The target, a MarR family DNA-binding transcriptional regulator from Actinomycetes: MVTTDSPVPHLRDLLQVMAVRQQWFERSMATALGIDRTGLEVVYHLIARGPSTPTDLARAAGLSTAATAQVLKRLEAGGHIRRAKHDSDRRKMVIAVDPGTEALANRYVAPVIEGLDGLLGAADADTREKISSFLRGVADVYTRALPEHPATGAP

The starting design, a 92-residue minibinder: SEEEVARDRRRAMFLLSLVVAMQFKDDAEVREEGKAILSAVSSAVKESGNEILRSVFIEQLEKRKEWYKAFDDEGGKRAVALLDSALELLRS

Structure prediction before any mutation:
Amino acid sequence: MVTTDSPVPHLRDLLQVMAVRQQWFERSMATALGIDRTGLEVVYHLIARGPSTPTDLARAAGLSTAATAQVLKRLEAGGHIRRAKHDSDRRKMVIAVDPGTEALANRYVAPVIEGLDGLLGAADADTREKISSFLRGVADVYTRALPEHPATGAP
Amino acid sequence: SEEEVARDRRRAMFLLSLVVAMQFKDDAEVREEGKAILSAVSSAVKESGNEILRSVFIEQLEKRKEWYKAFDDEGGKRAVALLDSALELLRS
């Protein structure tokens, strides 16, 4: 850093730019998939974690049980998810992403993941640790600023 | 290196999502193209002699097979069969 007056407001501006660019990307992707933002969050979880119960999806997306059911209904109607049998309990339903939806989503995110991996791979271990610590702190700032955390029913 | 393993895992994941999606298409020529793609890549991985790459590819094949076993339709059955054939080739 050059001897500027204060880097903190500039760095905060960069976080805002990054957030806006991420929102533009997510909107473009959601449009291409024909789903809304909450549906995209559910699809992301299913791609990352595989088949999941509605309870797991509600927790991951920060949604009530009722809101989760509505999102799943819309995703199923659009052909983006499939219902599947649970391994150990056939009475339980698991939700899996449609393979076509997954493949299309992966094509959209691939250049972003590769670009970010390239940036992080070019940094040394000390720099990556500082970035990790900072990003974790940013996430905590937003969590604490929430008026109330949507929960799976815990008071 | 750890970075090279992560890149290989990611590339395997993207390839597998594509060739599996092709098994869910009604067009038999598309399904055969997906089989040919995976067969060619699996053969290249085996012939490379790169044991780390081979191990990563097997790991991803097994993970995907477990996911698609949960599907109760013809696409899921074709996906599992496709992944099994690649596993057999890599382990032979």

The binder's first helix runs along the target's helical surface from Arg128 to Pro99. Its third helix and the following loop cover the target's Gly50, Pro51 and Arg82. Every structure and outcome here is computed, not measured. Each step mutates the reference, meaning the best design so far.

Problem: In which direction does E3L+F24P+D73N shift predicted affinity?

Solution: Sharply downward. The binder gives up Glu3's salt bridge to target Arg128, Asp73's to target Arg82, and Phe24's packing against target Arg82 and Pro99. Proline may also distort the helix. No reliable pose emerges, and the blame cannot be divided.

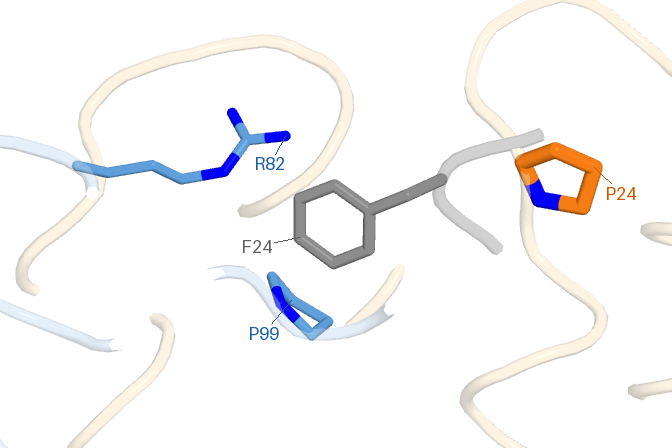
F24P overlaid on the earlier pose, with the old side chain gray, the new one orange, and target Arg82 and Pro99 blue. Here and below, any dashes link polar atoms that lie close in one sampled model; the description keeps to bonds found in a majority of the models.

Problem: Does F14L+R64K leave binding intact?

Solution: No, it impairs predicted binding and leaves the placement uncertain. The binder's Phe14 lies against target Asn106 and Ala110, and its Arg64 pairs with target Glu102. Both mutations preserve the general chemistry, so shape or reach may matter.

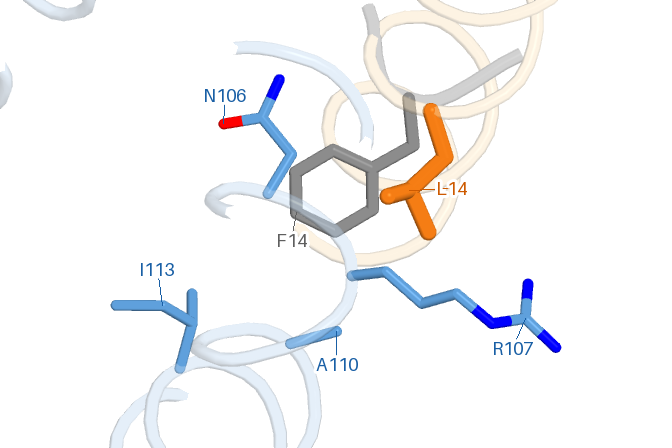
F14L beside target Asn106 and Ala110.

Problem: How would binding shift if the binder took on E3Y+A70R?

Solution: It is predicted to strengthen greatly, and this becomes the reference. Binder position 3 trades its salt bridge for packing on target Asp117 and Leu120 and a hydrogen bond to the Asp117 backbone. Where Ala70 only grazed the target, Arg70 lies against target Pro51, bonds backbone to backbone with Lys85 and pairs with Asp87. Either mutation, or both, could supply the gain.

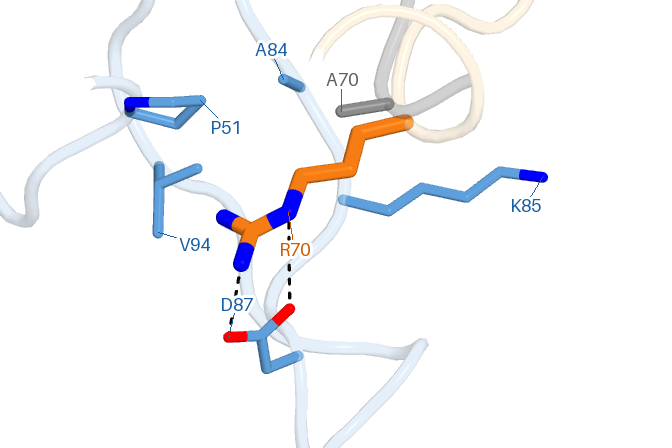
A70R among target Pro51, Lys85 and Asp87.

Problem: A quick check on Y3N+V20F: gain, loss, or wash?

Solution: A large predicted loss. The binder's small, polar Asn3 loses the tyrosine's packing and hydrogen bond. Its Phe20, though bigger than valine, makes less contact with target Pro99.

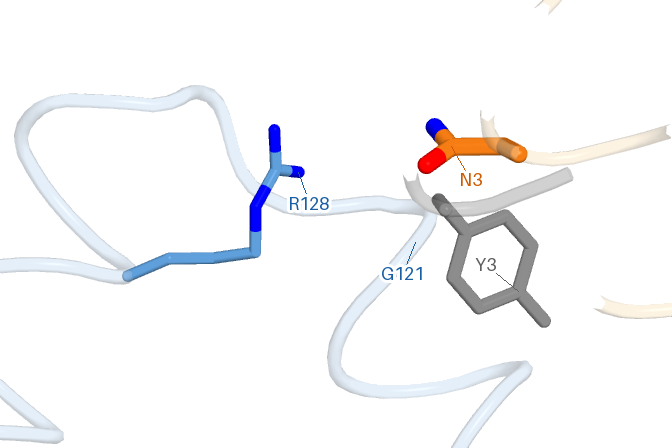
Y3N near target Gly121 and Arg128, with the old binder overlaid on the new pose.

Problem: Could you say whether R10L+F24D is favourable for binding?

Solution: It is predicted to be very unfavourable, with no dependable pose. The binder loses Arg10, which rests on target Ile113, and the Phe24 ring. Aspartate might seem to suit target Arg82, but probably cannot replace a broad packing surface.

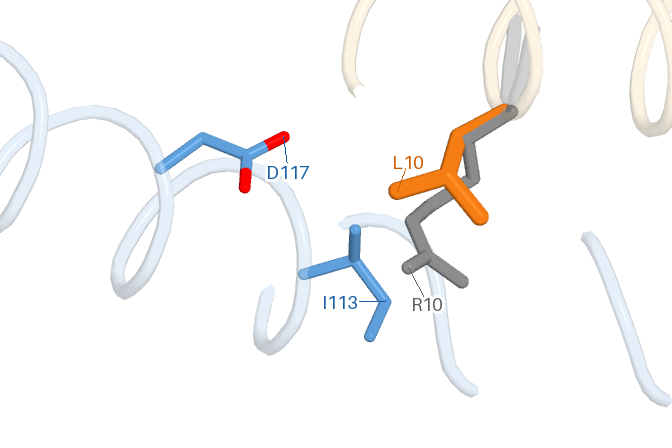
R10L overlaid on the earlier pose, near target Ile113 and Asp117.

Problem: If R64H+D72H were built, would it beat the reference?

Solution: Probably not; it is predicted to fall far short, with no settled placement. Binder Asp72 only brushes target Lys85, so the likelier cost is at position 64, where a short, mostly neutral histidine would lose the salt bridge to target Glu102.

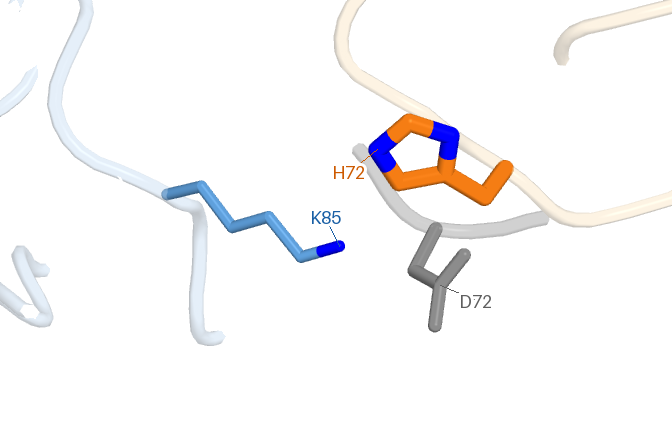
D72H beside target Lys85.

Problem: Which way does R10K+M13Q move affinity?

Solution: Upward; predicted affinity rises, and both mutations are kept. Binder Lys10 rests on target Ile113 as arginine did, and binder Gln13, like methionine, hardly reaches target Asn106. The binder's Tyr68 even loses its packing on target Pro99, so the contacts do not explain the gain.

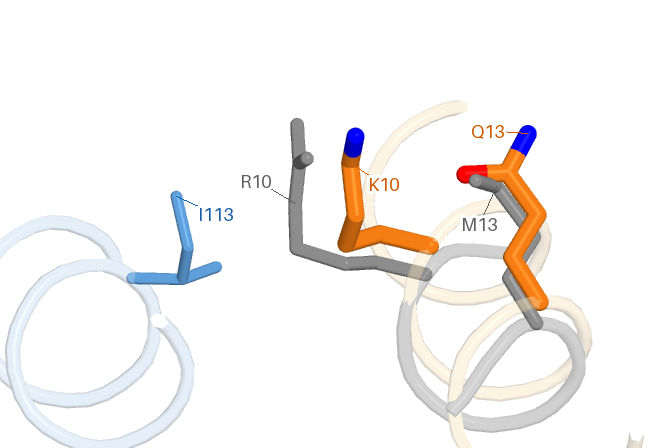
R10K+M13Q with target Ile113.

Problem: Does binding hold up under Y3W+S17A+L18F?

Solution: Yes, it is predicted to improve, giving a new reference. Binder Trp3 loses the tyrosine's hydrogen bond but covers target Arg128 as well as Leu120 and Gly121. Binder Ala17 stays against target Glu102 without serine's bond to Asn106. The binder's Phe18 remains peripheral, while its Val20 gains packing on target Pro99. Better packing may outweigh the lost bonds.

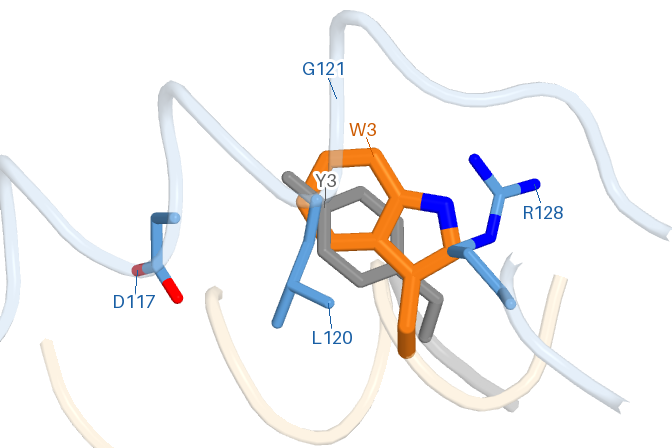
Y3W among target Asp117, Leu120, Gly121 and Arg128.

Problem: How would binding respond to W3E+A21T?

Solution: It is expected to weaken greatly. Binder Glu3 recovers the salt bridge to target Arg128, and binder Thr21 hydrogen-bonds to the backbone of target Gly100. These apparently cannot repay the lost tryptophan packing and the separation of binder Phe71 from target Pro99.

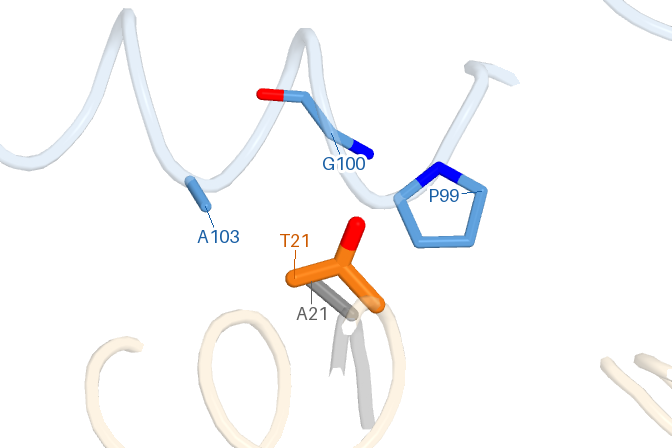
A21T beside target Pro99 and Gly100.

Problem: Is A17R+F24L a gain, a loss, or a wash?

Solution: A heavy predicted loss, without a trustworthy pose. Arginine could in principle pair with target Glu102, but may crowd the space that binder Ala17 occupies. Leucine, meanwhile, lacks the flat face that binder Phe24 offers target Arg82 and Pro99.

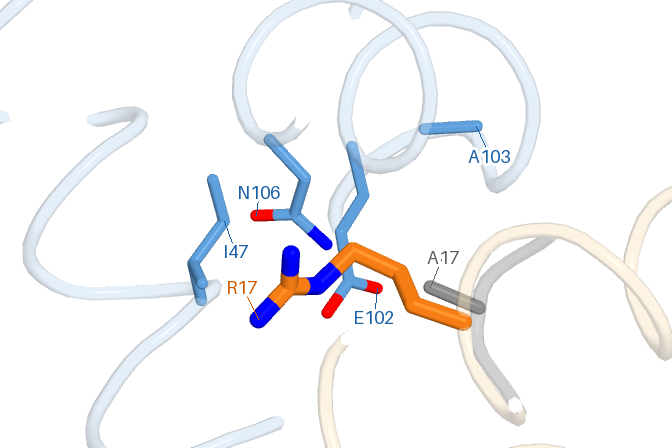
A17R overlaid on the earlier pose, near target Glu102 and Asn106.

Problem: Would you call A17D+F24D+K69E favourable?

Solution: No, modelled binding is far worse and the pose uncertain. Binder Asp17 would put negative charge beside target Glu102, and the ring at binder position 24 disappears again. Binder Lys69 scarcely meets target Lys85, and any benefit from reversing its charge is hidden.

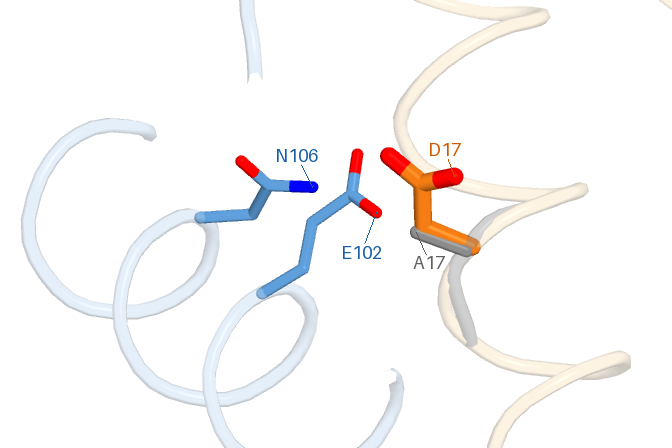
A17D overlaid on the earlier pose, near target Glu102 and Asn106.

Problem: Would a binder carrying A21V+F71N outperform the reference?

Solution: Probably not; it is predicted to trail badly, with no convincing pose. Binder Phe71 covers target Arg82, Ala96 and Pro99, a patch that polar asparagine probably fills poorly. Valine adds bulk where binder Ala21 already meets that proline.

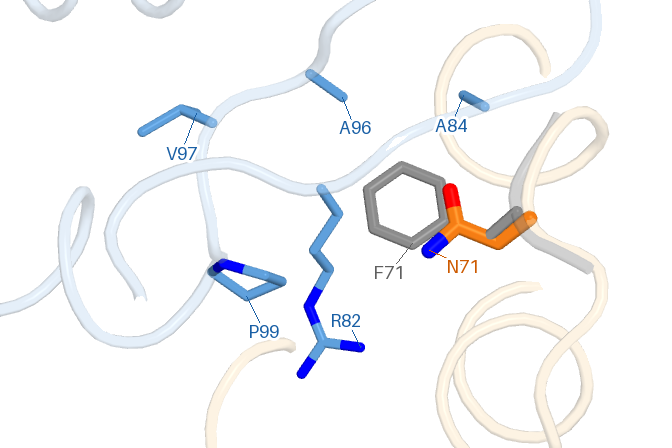
F71N overlaid on the earlier pose, near target Arg82, Ala96 and Pro99.

Problem: In which direction does F24L+Y68H push affinity?

Solution: Steeply downward in the prediction, which cannot place the binder reliably. Binder Tyr68 only skims target Pro99 and Glu102 in the reference, so suspicion falls on losing binder Phe24. Being hydrophobic may not be enough there.

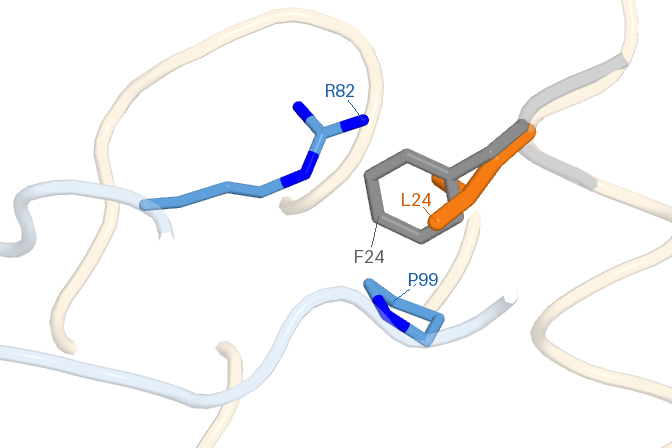
F24L overlaid on the earlier pose, near target Arg82 and Pro99.

Problem: Does F14W+A21L+F71Y leave binding intact?

Solution: No, predicted binding suffers severely. Yet each larger side chain gains contacts: Trp14 with target Ile113 and Glu114, Leu21 with target Gly100, and Tyr71 through a hydrogen bond to the backbone of target Val97. Binder Val20 does lose target Pro99, hinting at a disturbed fit, but the contacts offer little explanation.

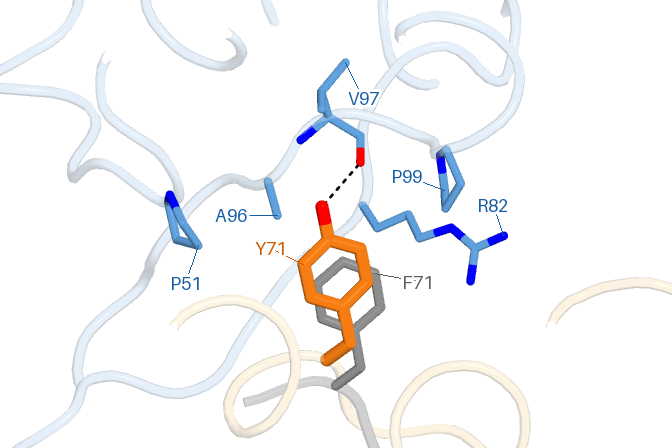
F71Y among target Arg82, Ala96, Val97 and Pro99.

Problem: How would binding shift with W3E+W67Q?

Solution: It is predicted to weaken markedly. The binder's Trp3 covers target Leu120, Gly121 and Arg128, and its Trp67 lies on the target's Gly50 and Pro51 loop. Neither polar replacement holds a stable contact, suggesting that these surfaces suit broad rings.

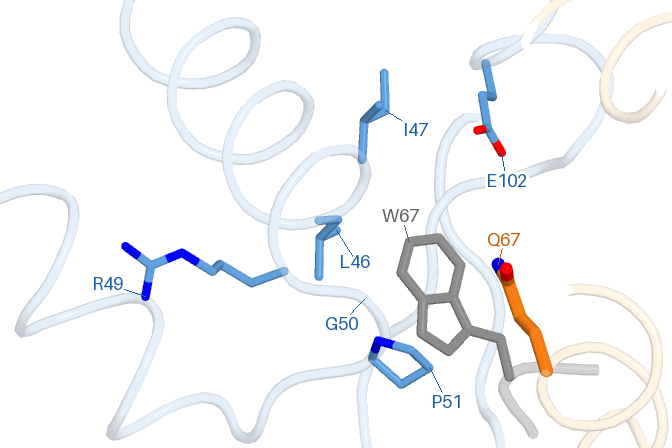
W67Q beside target Gly50 and Pro51.

Problem: A quick check on R7N+R70E: gain, loss, or wash?

Solution: A large computed loss. Binder Asn7 hardly reaches target Asp117, where arginine packed. Binder Glu70 loses the contacts with target Pro51 and Lys85 and faces Asp87 with a like charge, probably turning attraction into repulsion.

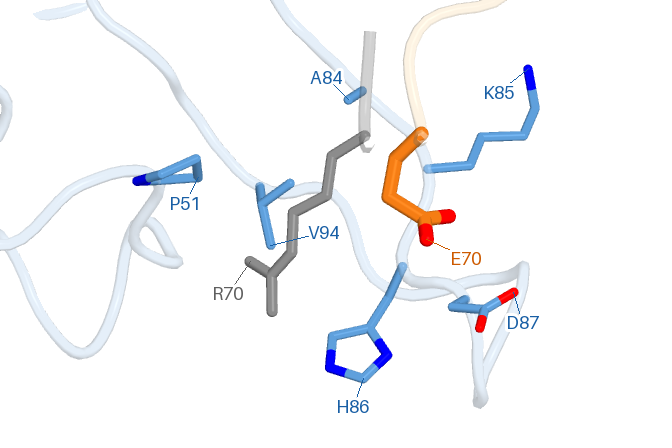
R70E among target Pro51, Lys85 and Asp87.

Problem: Could you say whether K10L+F24Y+D73T favours binding?

Solution: It is strongly unfavourable in the prediction, and no clear pose forms. Binder Lys10 has only a glancing contact with target Ile113. Likelier causes lie at target Arg82, which loses its salt-bridge partner, binder Asp73, and may not accommodate a hydroxyl on the neighbouring ring.

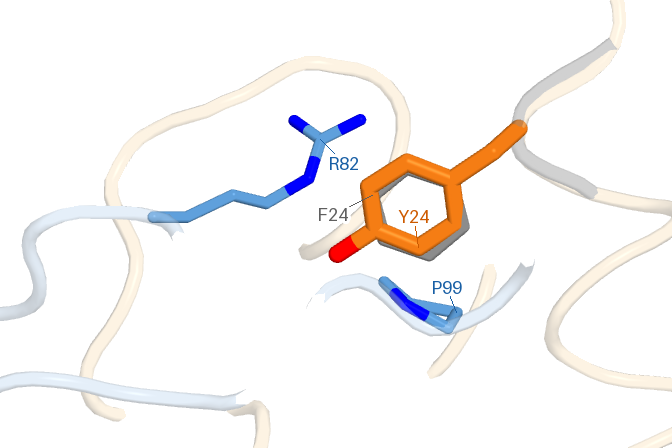
F24Y overlaid on the earlier pose, near target Arg82 and Pro99.

Problem: If R70F+F71A were built, would it beat the reference?

Solution: Probably not; its predicted binding is far weaker. Binder Phe70 touches target Asp87 but cannot form a salt bridge, and binder Ala71 keeps no lasting contact. A ring at 70 apparently cannot stand in for the arginine and phenylalanine together.

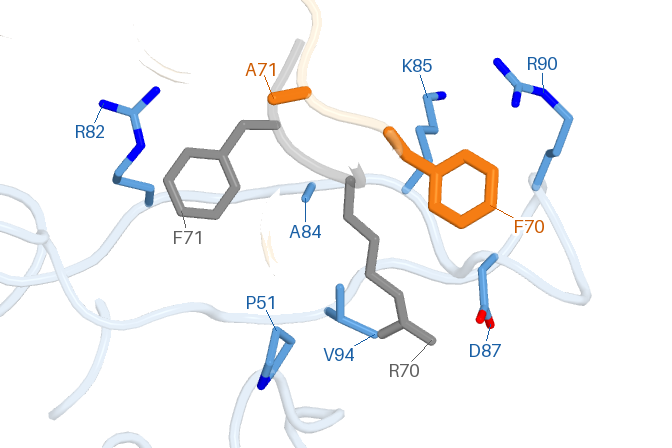
R70F+F71A near target Pro51, Arg82, Lys85 and Asp87.

The best design comes from step 8. It carries E3W+R10K+M13Q+S17A+L18F+A70R and is predicted to bind far better than the start: SEWEVARDRKRAQFLLAFVVAMQFKDDAEVREEGKAILSAVSSAVKESGNEILRSVFIEQLEKRKEWYKRFDDEGGKRAVALLDSALELLRS

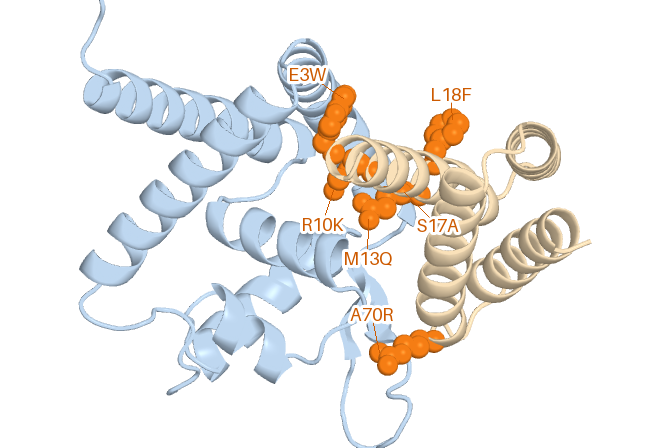
The final complex, with the target pale blue, the binder pale orange and the side chains that differ from the start as orange spheres.

Against this target, the predictions favour aromatic packing supported by well-placed charges. On the binder's first helix, that means a large ring at position 3 for target Leu120 and Gly121, and Phe14 for target Asn106 and Ala110. The binder's Phe24 and Phe71 cover target Arg82 and Pro99, while its Trp67 covers target Gly50 and Pro51. The binder's Arg64, Arg70 and Asp73 complement target Glu102, Asp87 and Arg82 respectively, and alanine appears to suit binder positions 17 and 21.

The predictions disfavour swapping those rings for smaller or polar side chains, breaking those salt bridges, placing acids beside target Asp87 or Glu102, and adding bulk around target Pro99. Because every step combines mutations, each single-position preference remains an inference.